# Changing an antibody's interface with an archaeal DNA-binding protein

The target, a DNA-binding protein from Archaea: MLMRQILIPEARQRIENIRMVKPDFAERVEITLIQMFQSGQLKGATPLTDEQLKQILQRMQGKKPDFRIRRAGFDE

The starting antibody Fv: VH: QVQLQESGPGLVKPSETLSLTCTVSGGSIDNLLYRWGWIRQPPGKGLEWIGSIRVGVSTYYNPSLKSRVTISVDTSKNQFSLKMNSMTAADTAVYYCARERLSVDRSRGFMLYLNFDYWGQGTLVTVSS VL: QSALTQPPSVSGAPGQRVAISCTGSSANIGGDSGVHWYQQLPRTAPKLLIYGNNKRPSGVPDRFSGSQSGTSASLVITGLQPEDEADYFCQSRDDSLSADVFGTGTKVTVL

The site is mostly helical. It combines charged target residues (Arg19, Asp24, Glu27, Arg28, Glu30) with nonpolar ones (Met3, Ile31, Ile34, Met36, Met60). Antibody residues are marked HC for heavy chain or LC for light chain and numbered sequentially along each; unmarked residues belong to the target. All structures and binding outcomes here are computer predictions, not measurements.

Each trial is compared with the reference, the best design so far.

## Trial 1: HC Leu102 to Val and LC Asp32 to Tyr

Q: What follows from shortening a leucine and making an acid aromatic?

A: Predicted binding is greatly reduced. HC Val102 still touches Glu27 and Ile31, but HC Leu112 loses both. LC Tyr32 only grazes Arg28, where the aspartate forms a salt bridge. Either change could be responsible.

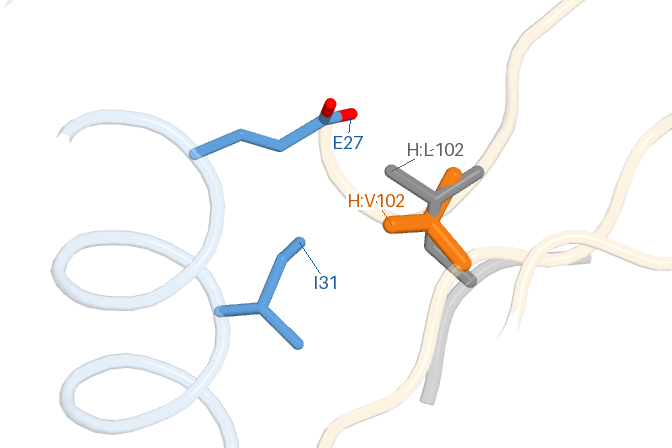
HC Leu102 to Val beside Glu27 and Ile31, with the old side chain gray, the new one orange and target residues blue. The close-ups each come from a single predicted structure, whose polar contacts are dashed; the description keeps to bonds found in a majority of the models.

## Trial 2: LC Gly30 to Asp and LC Gly31 to Leu

Q: What happens when two CDR-L1 glycines gain side chains?

A: Predicted binding is sharply reduced. Neither position holds a steady target contact before or after, so contacts do not explain this. The loop may need glycine's backbone freedom.

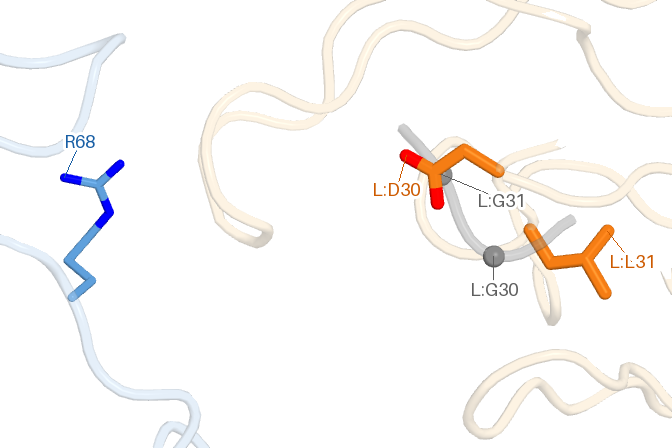
LC Gly30 to Asp and LC Gly31 to Leu, shown with Arg68.

## Trial 3: HC Val104 to Ser

Q: How does a small polar residue fare here in CDR-H3?

A: It greatly reduces predicted binding. The valine rests against Arg28 and Ile31 while its backbone hydrogen-bonds to Gln35. The serine variant has no reliable modelled placement; a hydroxyl may be poorly suited to sitting beside nonpolar Ile31.

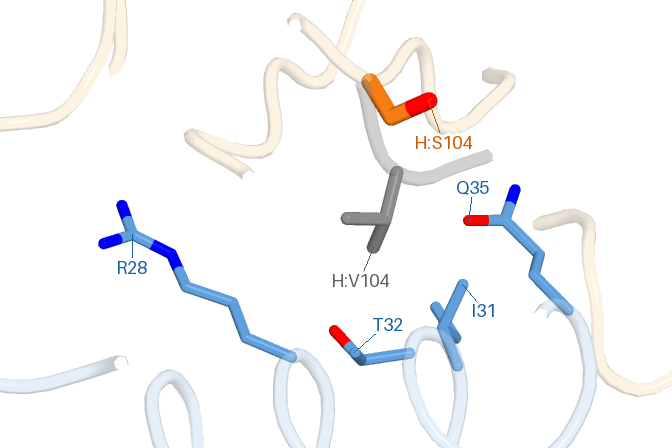
HC Val104 to Ser, with Arg28, Ile31, Thr32 and Gln35.

## Trial 4: HC Ser58 to Ile

Q: What does a branched nonpolar side chain do in CDR-H2?

A: Predicted binding is improved, and this design becomes the reference. The serine has no steady partner, whereas isoleucine lies against Arg19, plausibly along its hydrocarbon stem. HC Tyr60 also gains packing and a hydrogen bond with Glu27, and HC Arg106 bonds to the Pro65 backbone.

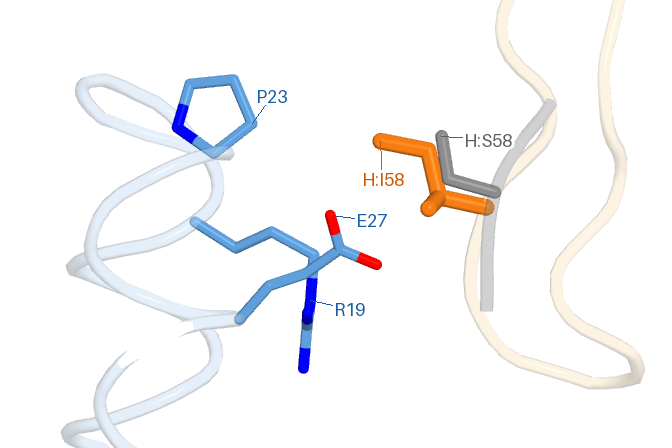
HC Ser58 to Ile, with Arg19, Pro23 and Glu27.

## Trial 5: HC Val104 to Pro

Q: How does proline compare with this valine?

A: Predicted binding is greatly reduced, and no dependable arrangement of the complex emerges. Proline is nonpolar but restricts the backbone and lacks an amide hydrogen, so it may disrupt the backbone bond to Gln35.

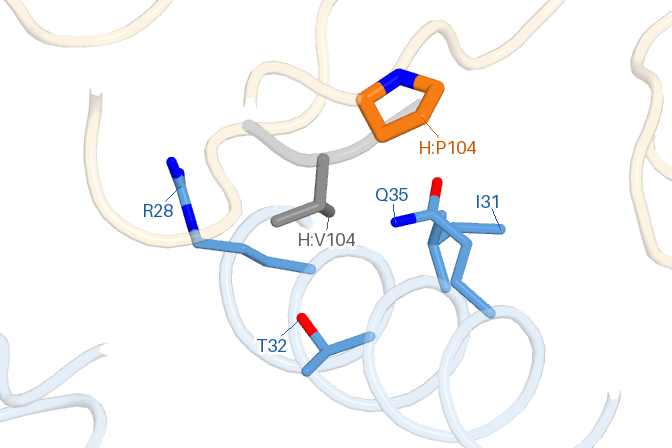
HC Val104 to Pro, laid onto the reference's pose beside Arg28, Ile31, Thr32 and Gln35.

## Trial 6: HC Phe110 to Gly

Q: What is the effect of removing this aromatic side chain?

A: Predicted binding is strongly reduced. The backbone hydrogen bond to Arg28 survives, but packing against Arg28, Thr32, Met60, Lys63, Lys64, Pro65 and Phe67 disappears. HC Arg106 also loses its bond to Pro65. The ring appears to anchor CDR-H3 against both helices and loop.

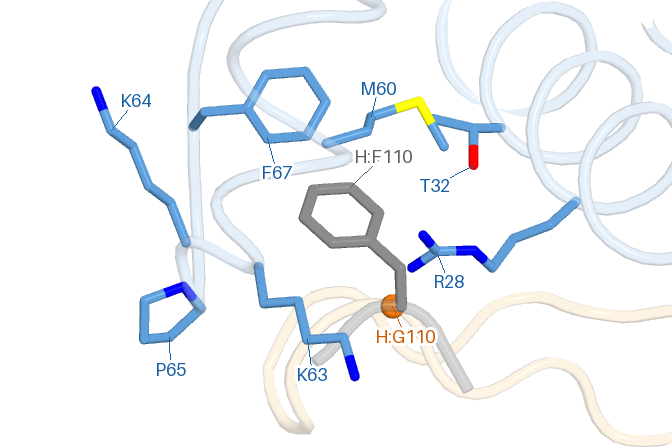
HC Phe110 to Gly, with Arg28, Thr32, Met60, Pro65 and Phe67.

## Trial 7: HC Arg106 to Phe

Q: What comes of trading a charged group for a ring?

A: The trade reduces predicted binding. Phenylalanine keeps the Met36 contact and adds Thr32, but gives up hydrogen bonds to Gln41 and the backbones of Pro65 and Phe67. These loop residues seem to favor a long hydrogen-bond donor.

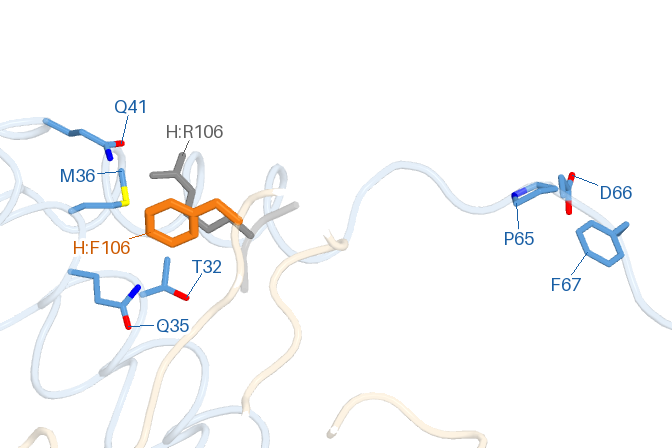
HC Arg106 to Phe, with Thr32, Met36, Gln41, Pro65 and Phe67.

## Trial 8: HC Leu112 to Ala

Q: How does trimming this leucine affect the design?

A: Predicted binding is reduced. Leucine spans Glu27, Arg28 and Ile31, while alanine reaches only Arg28. HC Tyr60 also stops packing against Glu27, and HC Phe110 against Arg28. A looser fit along the helix is the likely cost.

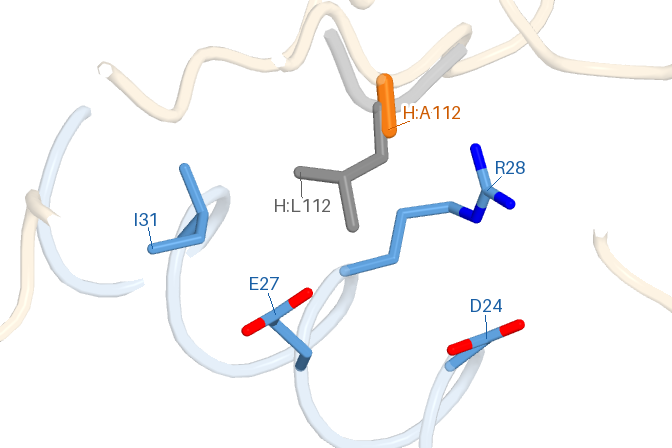
HC Leu112 to Ala, with Asp24, Glu27, Arg28 and Ile31.

## Trial 9: HC Leu112 to Ala and HC Leu114 to Arg

Q: What if the same trimming comes with a nearby arginine?

A: Predicted binding is improved, and both changes enter the reference. HC Ala112 again touches only Arg28. HC Leu114 has no steady contact, but arginine there forms a salt bridge with Glu27, leans on Asp24 and hydrogen-bonds to its backbone. LC Asp32 regains a salt bridge with Arg28, while Glu27 loses its bonds to HC Arg54 and HC Tyr60.

Comparison with trial 8 credits the arginine, whose charge suits this acidic patch. Alanine may make room for it, but arginine alone is untested.

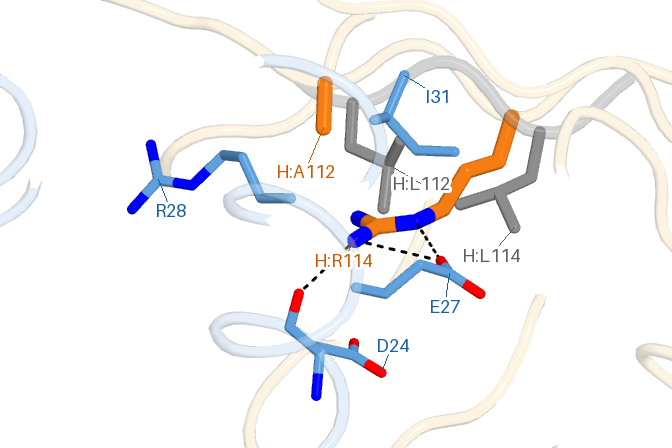
HC Leu112 to Ala and HC Leu114 to Arg, with Asp24, Glu27, Arg28 and Ile31.

## Trial 10: HC Leu102 to Tyr

Q: How does a larger, aromatic residue fare at this position?

A: Predicted binding is greatly reduced. Tyrosine keeps Glu27 and Ile31, touches Arg28 and hydrogen-bonds to its backbone. However, HC Leu33 loses Ile31 and Ile34, and HC Leu32 shifts from Met3 to Leu2. The bulk probably displaces CDR-H1's nonpolar packing, outweighing the local gains.

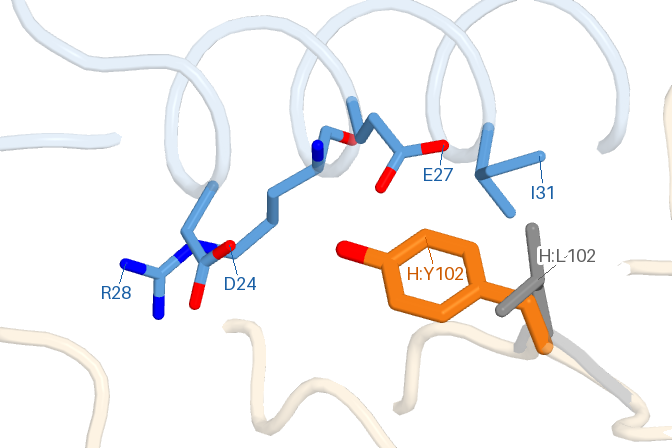
HC Leu102 to Tyr, with Asp24, Glu27, Arg28 and Ile31.

## Trial 11: HC Val57 to Phe

Q: What does enlarging this CDR-H2 residue do?

A: It reduces predicted binding. The ring retains valine's contact with Arg19 and reaches Glu30, while HC Arg54 no longer rests against Glu27. A nonpolar ring may be an unfavorable neighbor for charged Glu30.

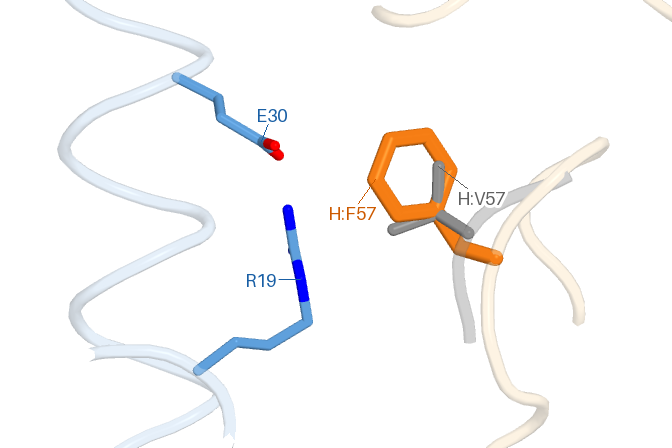
HC Val57 to Phe, with Arg19 and Glu30.

## Trial 12: HC Val104 to Ala

Q: After serine and proline, how does alanine compare?

A: Predicted binding is essentially unchanged, and the reference keeps valine. Alanine preserves the Ile31 contact and the backbone bond to Gln35, exchanging Arg28 for Thr32. Together, the variants suggest that nonpolar character and an ordinary backbone matter more than valine's size.

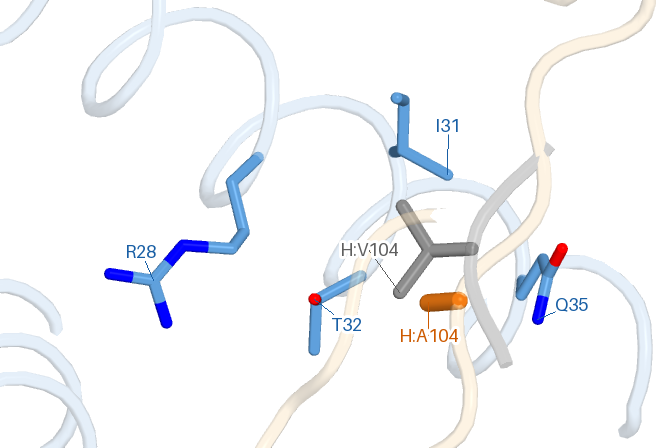
HC Val104 to Ala, with Arg28, Ile31, Thr32 and Gln35.

## Trial 13: HC Arg54 to Leu and LC Asp95 to Glu

Q: What results from removing a positive charge and lengthening an acid?

A: Predicted binding is greatly reduced, with no trustworthy placement to inspect. In the reference, both residues sit near like charges: HC Arg54 near Arg19, and LC Asp95 near Asp24. Yet HC Arg54 also forms a salt bridge with Glu30, which leucine cannot. That loss is a plausible cause, though the changes are not tested separately.

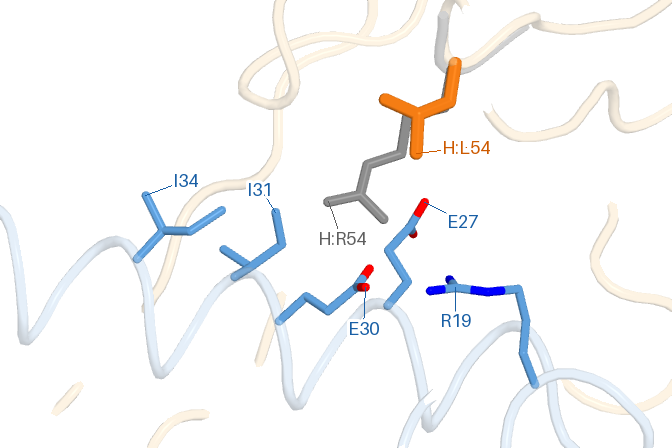
HC Arg54 to Leu, laid onto the reference's pose beside Arg19, Glu27 and Glu30.

## Trial 14: HC Ile58 to Ser and LC Asp32 to Asn

Q: What happens when serine returns and an acid becomes an amide?

A: Predicted binding is about unchanged, so the reference stands. HC Ile58 by now only brushes Arg19 and Pro23, so serine, with no steady contact, may forfeit little. LC Asn32 stays against Arg28 without the salt bridge. Neither the isoleucine nor that bridge seems essential in this setting.

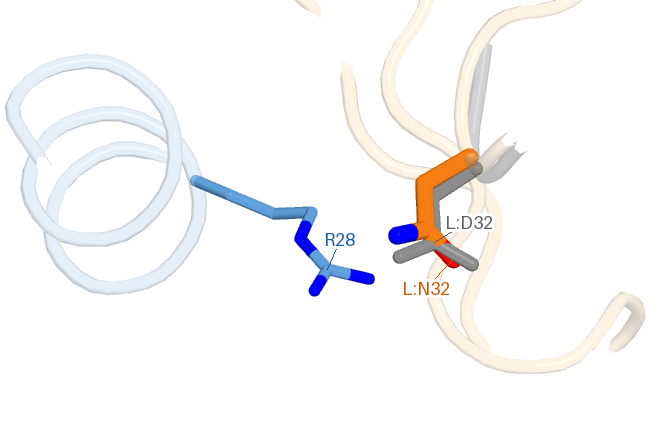
LC Asp32 to Asn, with Arg28.

## Trial 15: HC Arg35 to Lys

Q: Does it matter which positive residue occupies this CDR-H1 position?

A: Lysine improves predicted binding and is kept. It retains the Glu27 salt bridge and also packs against that residue. HC Tyr60 recovers its hydrogen bond to Glu27, HC Ile58 settles against Arg19, and LC Asp32 gains a salt bridge with Lys63. The slimmer side chain may let the surrounding loops fit more closely.

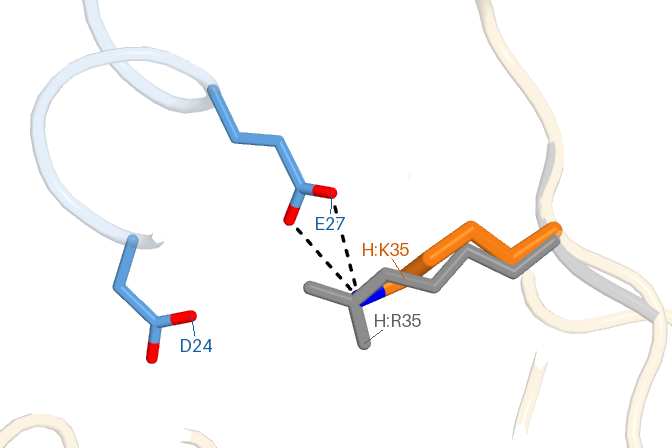
HC Arg35 to Lys, with Asp24 and Glu27.

## The resulting design

The best design overall: VH: QVQLQESGPGLVKPSETLSLTCTVSGGSIDNLLYKWGWIRQPPGKGLEWIGSIRVGVITYYNPSLKSRVTISVDTSKNQFSLKMNSMTAADTAVYYCARERLSVDRSRGFMAYRNFDYWGQGTLVTVSS VL: QSALTQPPSVSGAPGQRVAISCTGSSANIGGDSGVHWYQQLPRTAPKLLIYGNNKRPSGVPDRFSGSQSGTSASLVITGLQPEDEADYFCQSRDDSLSADVFGTGTKVTVL

It carries HC Arg35 to Lys, HC Ser58 to Ile, HC Leu112 to Ala and HC Leu114 to Arg. Predicted binding is greatly improved over the start, and the interface is modelled with confidence.

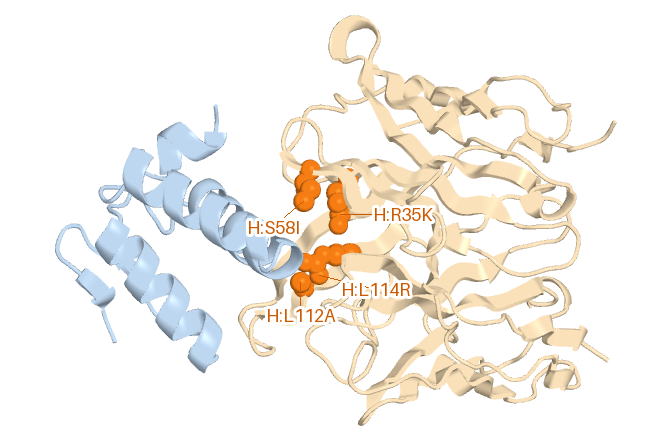
The final complex, with the target pale blue, the antibody pale orange and the changed side chains as orange spheres.

## What this target wants from a binder

The predictions favor positive side chains facing the target's acids: HC Lys35 and HC Arg114 at Glu27, supported by HC Arg54 at Glu30 and LC Arg93 at Asp24. Around Ile31 and Ile34, they favor aliphatic packing from HC Leu32, HC Leu33 and HC Leu102, with valine or alanine at HC position 104. Toward the target's loops, they favor the ring of HC Phe110 and the hydrogen bonds of HC Arg106.

They disfavor serine or proline at HC position 104, aromatic bulk at HC positions 57 and 102, and replacing both LC Gly30 and LC Gly31 with larger residues. Trimming HC Leu112 is favored only alongside HC Arg114, so a change is best judged together with its neighbors.